Scientist: The target is a PAS domain-containing protein from Actinomycetota.

Target sequence: MTSPAGEAKSLPLILARELASNLATPMFLIDAGGTLVFFNEAAELLIGRTFAELGEIPALEFGAVLELTERDGSPVRRRDTAAGIAFFQRRPAHRTLMATGYDGVRRLVDTTAYPLFGAADEMHGVVAVFWERAPEGGG

Starting binder: PSEEEDREFRRVLAEMKRLAGDPVVRLFYQIHKFLMPFRENPTIAKDLRELMRQYRKYMREKQ

The predicted pose of the binder on its target:
Amino acid sequence: MTSPAGEAKSLPLILARELASNLATPMFLIDAGGTLVFFNEAAELLIGRTFAELGEIPALEFGAVLELTERDGSPVRRRDTAAGIAFFQRRPAHRTLMATGYDGVRRLVDTTAYPLFGAADEMHGVVAVFWERAPEGGG
Amino acid sequence: PSEEEDREFRRVLAEMKRLAGDPVVRLFYQIHKFLMPFRENPTIAKDLRELMRQYRKYMREKQ
Repeated sequence: MTSPAGEAKSLPLILARELASNLATPMFLIDAGGTLVFFNEAAELLIGRTFAELGEIPALEFGAVLELTERDGSPVRRRDTAAGIAFFQRRPAHRTLMATGYDGVRRLVDTTAYPLFGAADEMHGVVAVFWERAPEGGG
Repeated sequence: PSEEEDREFRRVLAEMKRLAGDPVVRLFYQIHKFLMPFRENPTIAKDLRELMRQYRKYMREKQ
């Protein structure tokens, strides 16, 4: 038993990263192990950091960094985020949550996440898209 | 999107599904399919257009 445990990224994730790099919608990718493995340039504006700066981190840590809460500020379980539902329940999900970027700005964000399946229904990860809702007018 | 554009989104999705034996086409299909329910959002519609553009480029270069 001599094969190293190589964790080459799956081909669907590699291609999803390439596609996300060309899109205007903020996007992030989570691999089958629950690691944030990419977010695109559009997402960097809302997060307040580039992916090069942040690197790969557990998806749980990513959610904590963004201080995700329900719209009223109450806690949200990680399994009840859009990405959490997609990852653990293996189905598309949509949530509207508050998020705080590294710039300290709190925003209302819609997120849609969906599992990425390969052959034989093997889940390779989760692709999520998100966008800021305009805040209601401030005085 | 317009009625004509919505028909184009659906037509391209059906084509991708039919040709998803190619792993690259399968990825295009999965992403396009997951964005379709939200196509009334202008940013999502814009990205569906970009996905179709990239898909068509791939199919031309594959030949």

Colleague: Every structure and outcome we discuss is a computed prediction, not an experimental measurement.

Scientist: The first trial changes binder Gln54 to Val, in helix 3. Does it show enhanced predicted affinity over the starting design?

Colleague: No, comparable. Gln54 rests against target Leu19, whereas valine finds no lasting partner. The binder shifts, gaining contacts such as its Leu35 with target Thr25 and losing others, such as its Phe34 with target Tyr114. These may offset each other. The start remains our working design.

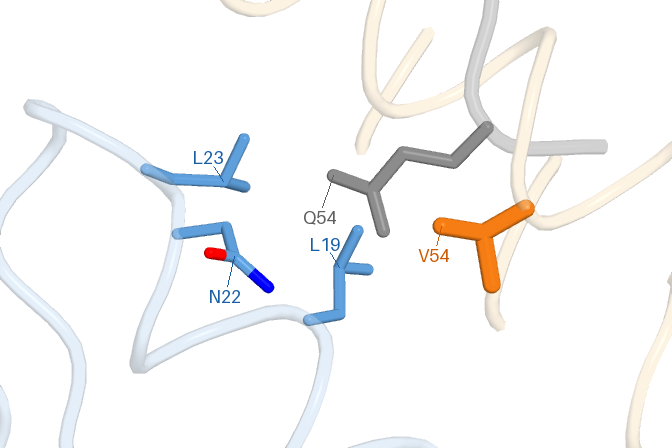
Binder Gln54 to Val, with the old side chain gray, the new one orange, and target Leu19, Asn22 and Leu23 blue. Only one of the repeated predictions is pictured each time, with dashes for its possible hydrogen bonds; some don't hold up in repeat predictions, and the text doesn't count them.

Scientist: Judge binder Gln30 to Ser, in helix 2: does predicted binding drop?

Colleague: No, it holds steady. Glutamine lies against target Leu116 and hydrogen-bonds to the backbone of target Phe117. The shorter serine meets target Tyr114 instead, apparently an even trade in this design. Gln30 stays.

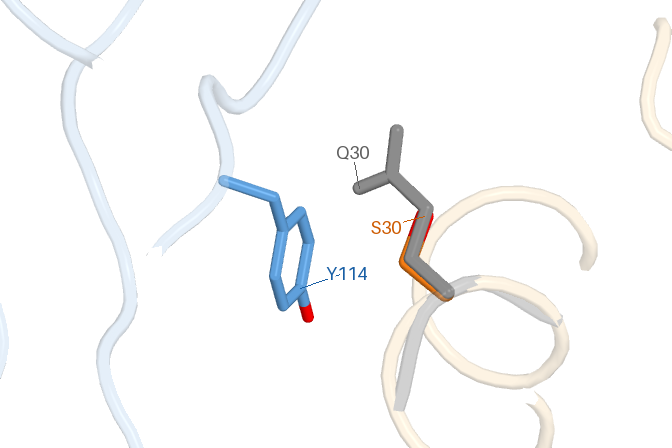
Binder Gln30 to Ser beside target Tyr114, with the old binder laid onto the new pose.

Scientist: How would binder Asp47 to Asn, in helix 3, change the interaction?

Colleague: It is predicted to weaken it. Asp47 sits against a target loop, touching Leu23 and hydrogen-bonding to the backbone of Ala24 and Thr25, plus the Thr25 side chain. With asparagine, the binder has no reliable placement. The two residues are similar in size, so the loop probably favors aspartate's charge and its two hydrogen-bond-accepting oxygens.

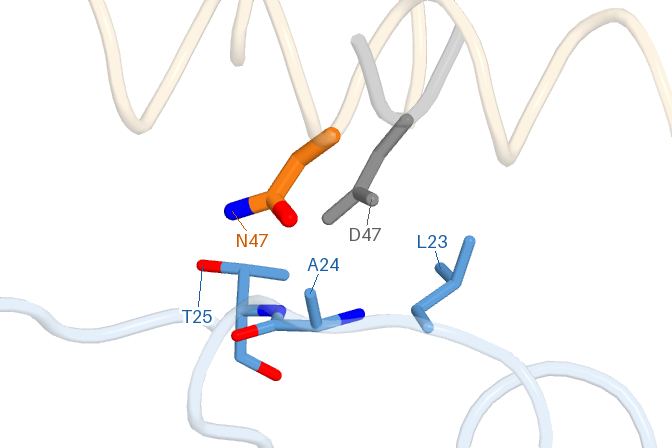
Binder Asp47 to Asn, with target Leu23, Ala24 and Thr25.

Scientist: Does binder Leu35 to Lys, in helix 2, enhance modelled affinity?

Colleague: No, it diminishes it. Leu35 only grazes target Val129, yet the lysine variant cannot be placed with confidence. Bringing a charge close to that nonpolar strand residue may be costly.

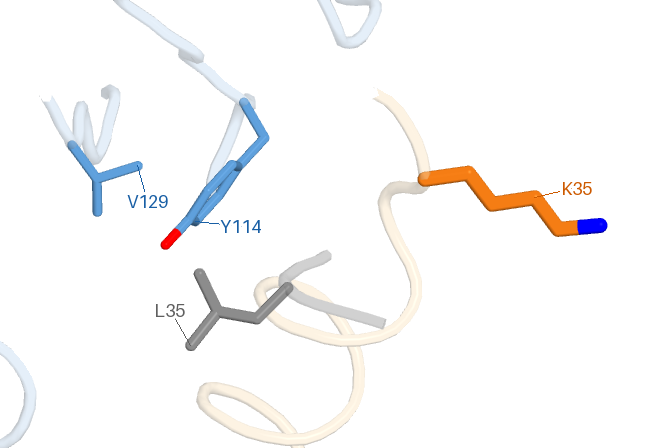
Binder Leu35 to Lys near target Tyr114 and Val129, with the variant laid onto the earlier pose.

Scientist: Take binder Asn41 to Ser, in the loop between helices 2 and 3. Does computed binding drop?

Colleague: No, it stays about level. Neither small polar residue keeps in contact with the target, which probably explains the indifference. Asn41 is retained.

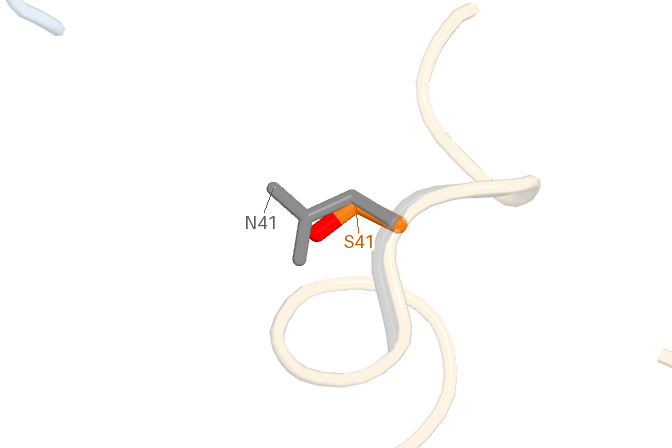
Binder Asn41 to Ser, with the old binder laid onto the new pose and no target residue close enough to draw.

Scientist: What would binder Asp47 to Ala do to the interaction?

Colleague: It would be expected to weaken it. Alanine's methyl group cannot make aspartate's hydrogen bonds to target Ala24 and Thr25, and no dependable bound arrangement emerges. As with asparagine, the missing carboxylate is the likely cause.

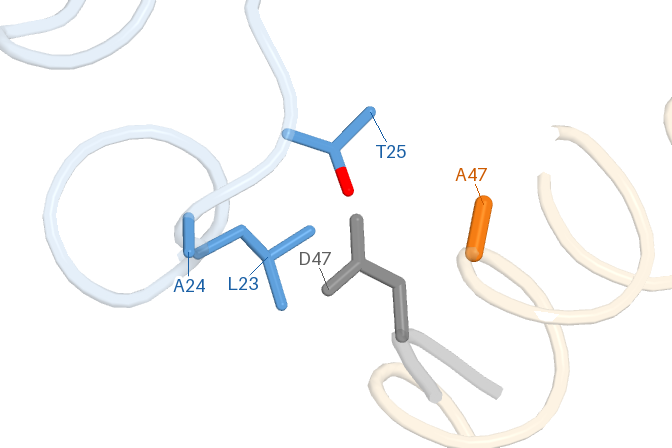
Binder Asp47 to Ala, with target Leu23, Ala24 and Thr25.

Scientist: Does Phe38 to Ser, in the binder's loop, show enhanced predicted affinity over the working design?

Colleague: Yes, enhanced, and it becomes the working design. Phenylalanine leans on target Thr112, while serine has no stable contact. Elsewhere, binder Pro23 reaches target Gly118, and binder Tyr58 replaces binder Leu27 against target Leu15. The benefit may come from that readjustment, since serine's own contacts don't explain it.

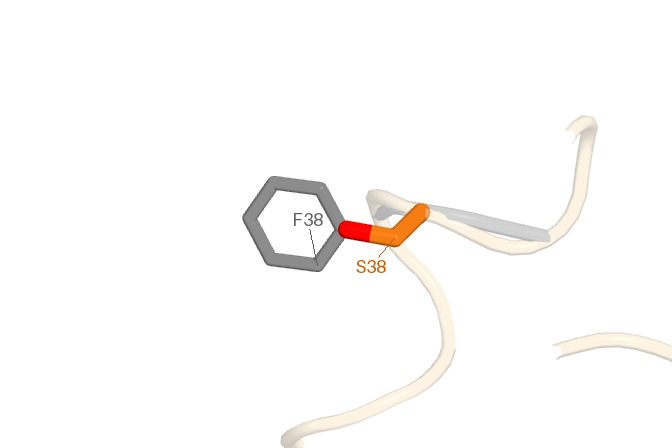
Binder Phe38 to Ser, with the old binder laid onto the new pose and no target residue near enough to show.

Scientist: Judge binder Arg26 to Ile, in helix 2: does modelled binding drop?

Colleague: Yes, it drops. Arg26 just brushes target Phe117, and with isoleucine the binder's position becomes uncertain. So light a contact explains little, though a branched, nonpolar side chain may suit this spot poorly.

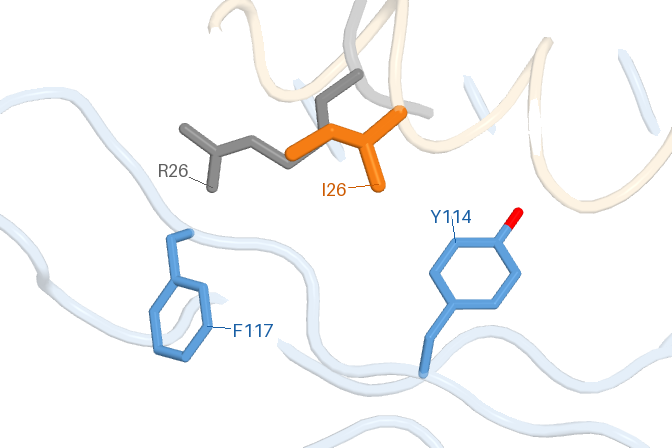
Binder Arg26 to Ile, with target Tyr114 and Phe117.

Scientist: How would three binder mutations together change the interaction: Leu27 to Val and Ile31 to Phe in helix 2, with Ser38 to Tyr in the loop?

Colleague: They are predicted to strengthen it greatly, and all three enter the working design. Ile31 only skims target Leu19, Met27 and Val127. Phenylalanine settles against these and target Ala16 and Leu23, apparently filling a hydrophobic hollow between helix and strands. Binder position 27 moves from target Ala16, Leu116 and Val127 to Pro12 and Leu15, perhaps leaving room for that ring.

Where serine had no steady partner, Tyr38 lies against target His94, Thr112 and Trp131 and hydrogen-bonds to His94, which the earlier phenylalanine side chain could not do. Binder Gln30 also regains its bond to the target Phe117 backbone, while a few contacts lapse, including binder Pro23 with target Gly118. Because the mutations come together, none can take the credit alone.

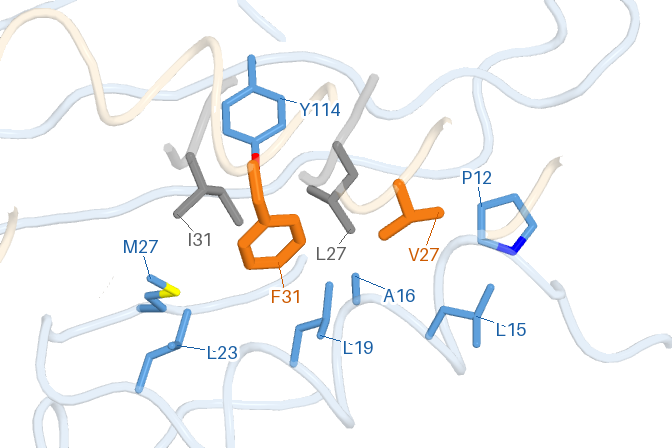
Binder Ile31 to Phe and Leu27 to Val, with target Pro12, Leu15, Ala16, Leu19, Leu23, Met27 and Tyr114.

Scientist: Does binder Gln30 to Asn enhance predicted affinity over this working design?

Colleague: No, it diminishes it. One carbon shorter, asparagine touches target Tyr114 and gives up both target Leu116 and the Phe117 backbone bond. Reach seems to matter here. Serine's similar trade costs nothing evident in the starting design, so the effect may depend on the surrounding interface.

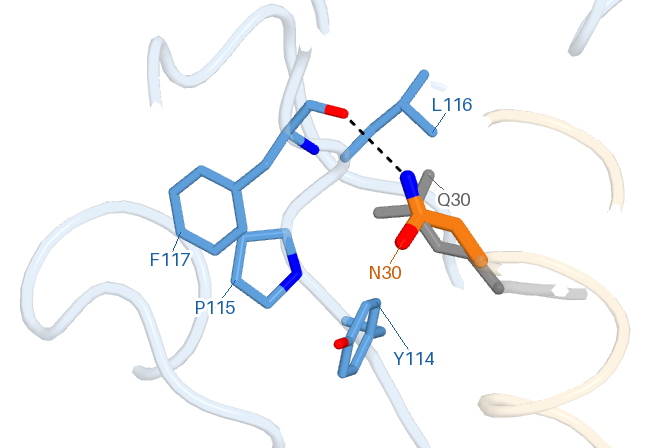
Binder Gln30 to Asn, with target Tyr114, Pro115, Leu116 and Phe117.

Scientist: Consider binder Asp47 to Ile. Does computed binding drop?

Colleague: Yes, sharply. Isoleucine rests on target Thr25 and Val129, but aspartate's hydrogen bonds to the loop are gone. Binder Tyr38 also loses its bond to target His94 and its contact with target Trp131, and binder Phe31 leaves target Leu23. New contacts along helix 2 apparently cannot replace the polar anchor.

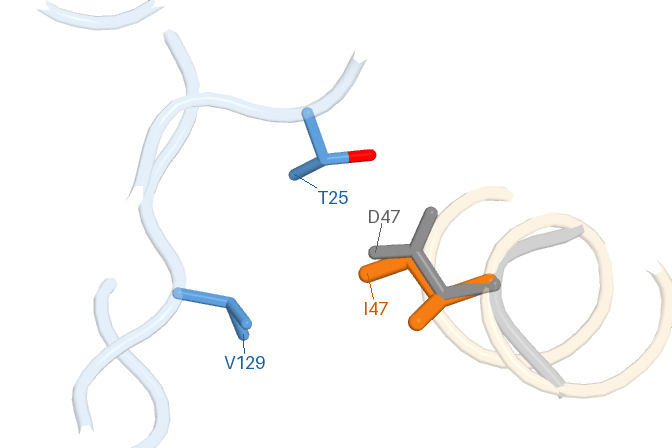
Binder Asp47 to Ile near target Thr25 and Val129, with the old binder laid onto the new pose.

Scientist: How would binder Arg26 to Lys, Gln30 to Glu and Phe31 to Val jointly change the interaction?

Colleague: They would be expected to weaken it severely. In the working design, Arg26 forms a salt bridge with target Asp121, Gln30 bonds to the target backbone, and Phe31 occupies the hollow. The variant has no trustworthy placement. Valine may underfill the hollow, and glutamate lacks glutamine's hydrogen-bond donor, but this trial cannot separate the three effects.

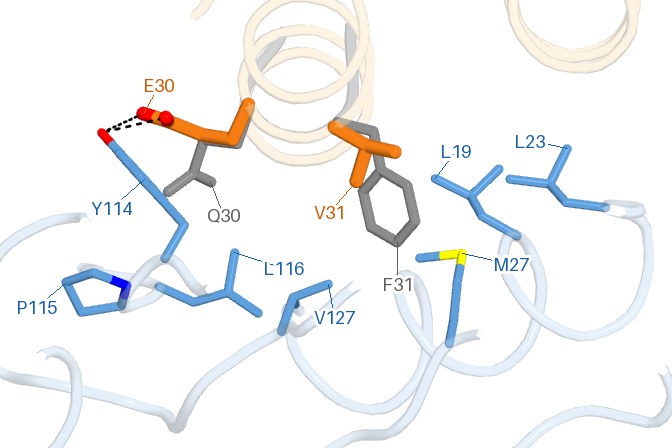
Binder Phe31 to Val and Gln30 to Glu, with target residues including Leu19, Leu23, Met27, Leu116 and Val127.

Scientist: Does binder Arg26 to Asn show enhanced modelled affinity?

Colleague: No, comparable. Arginine's contact with target Gly118 and its salt bridge to target Asp121 give way to a faint touch on target Phe117. The bridge therefore seems dispensable, as is common for charge pairs exposed to water. The working design keeps Arg26.

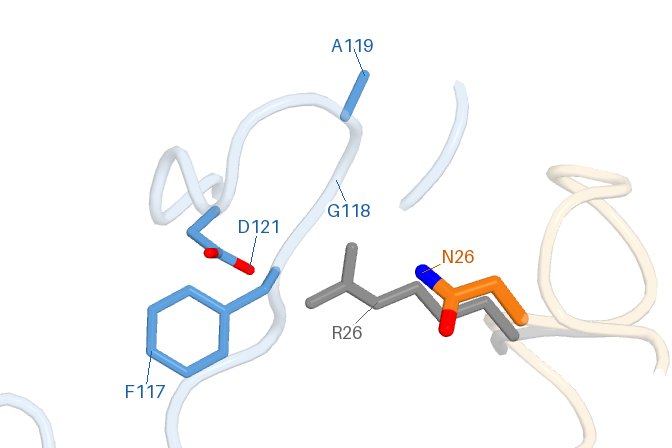
Binder Arg26 to Asn, with target Phe117, Gly118, Ala119 and Asp121.

Scientist: Judge binder Leu51 to Phe, in helix 3: does predicted binding drop?

Colleague: Yes, it drops steeply. Both side chains meet target Leu19 and Leu23, although binder Glu50 loses its contact with Leu23. That small difference hardly explains so large a fall. Possibly the rigid ring fits badly in a space suited to leucine.

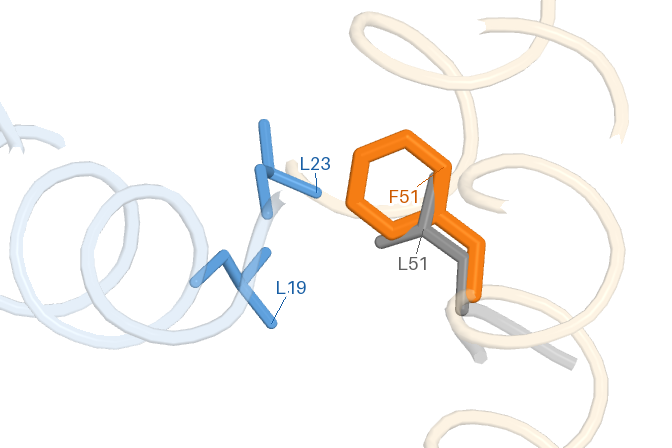
Binder Leu51 to Phe, with target Leu19 and Leu23.

Scientist: How would binder Phe34 to Gly, in helix 2, change the interaction?

Colleague: It is predicted to strengthen it, so Gly34 joins the working design. Phenylalanine presses on target Pro92 and Tyr114, whereas glycine scarcely reaches Tyr114. Binder Gln30, a helical turn away, now also nestles against target Phe117. Glycine usually costs helix stability, but removing the ring may let this helix sit better against the strand.

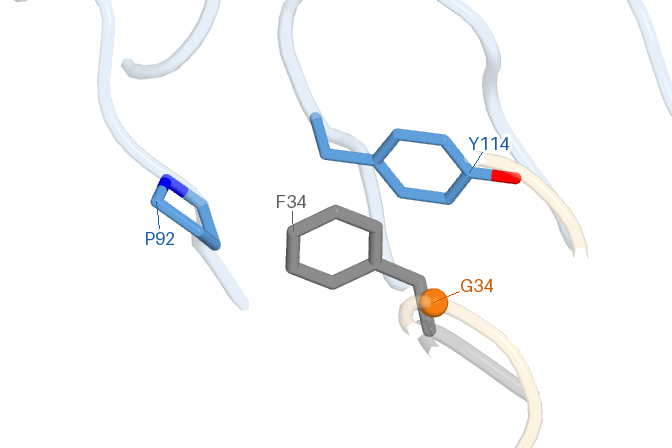
Binder Phe34 to Gly, with target Pro92 and Tyr114.

Scientist: Does binder Gln30 to Trp enhance computed affinity over the working design?

Colleague: No, it is greatly diminished. Tryptophan lies against target Tyr114 and Phe117 but lacks glutamine's backbone bond and its contact with target Leu116. Binder Arg26 also loses its hydrogen bond to the target Gly118 backbone and its bridge to target Asp121. Since that bridge appears dispensable, the poorer fit at position 30 is the likelier cause.

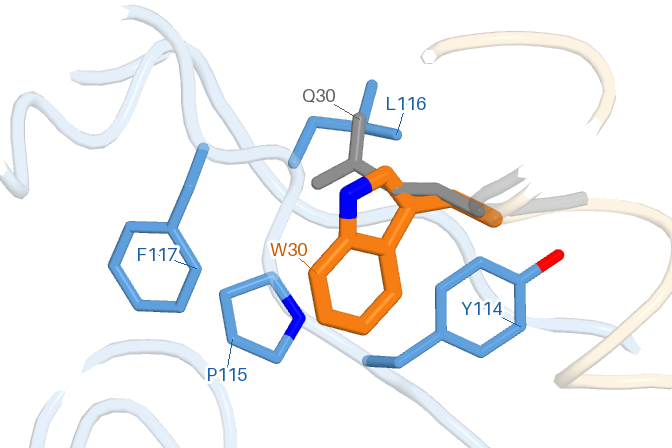
Binder Gln30 to Trp, with target Tyr114, Pro115, Leu116 and Phe117.

Scientist: Which design is best overall?

Colleague: The one carrying Leu27 to Val, Ile31 to Phe, Phe34 to Gly and Phe38 to Tyr. Its predicted binding is far better than the start's, and its interface is modelled with confidence.

Final binder: PSEEEDREFRRVLAEMKRLAGDPVVRVFYQFHKGLMPYRENPTIAKDLRELMRQYRKYMREKQ

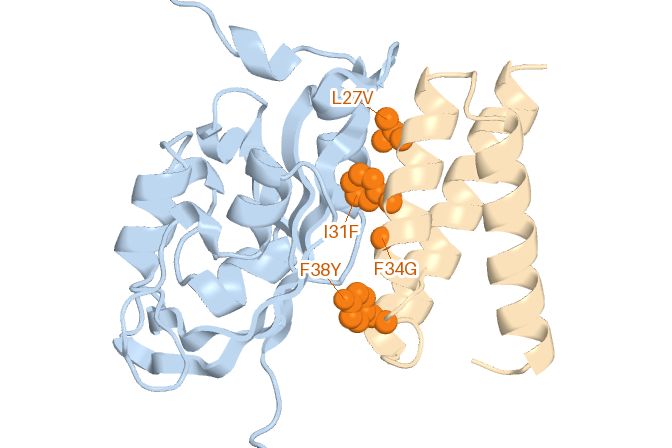
The whole final complex, with the target pale blue, the binder pale orange and side chains that differ from the start as orange spheres.

Scientist: So what does this target want from a binder?

Colleague: The predictions favor a hydrophobic center flanked by precise hydrogen bonds. Binder Phe31 sits among target Ala16, Leu19, Ala20, Leu23 and Val127, with binder Val27, Phe28, Leu35 and Leu51 covering the nonpolar surface nearby. Binder Tyr38 meets target Trp131 and hydrogen-bonds to target His94 and Thr112. The support for Val27, Phe31 and Tyr38 applies to them as a set.

The clearest polar preference is aspartate at binder position 47, facing target Ala24 and Thr25, where every replacement tried fares worse. In the later designs, glutamine is favored at binder position 30, reaching the target Phe117 backbone, and glycine is preferred to phenylalanine at 34.

The predictions argue against giving the binder lysine at 35, phenylalanine at 51, asparagine or tryptophan at 30, or isoleucine at 26, where polar arginine and asparagine serve about equally well.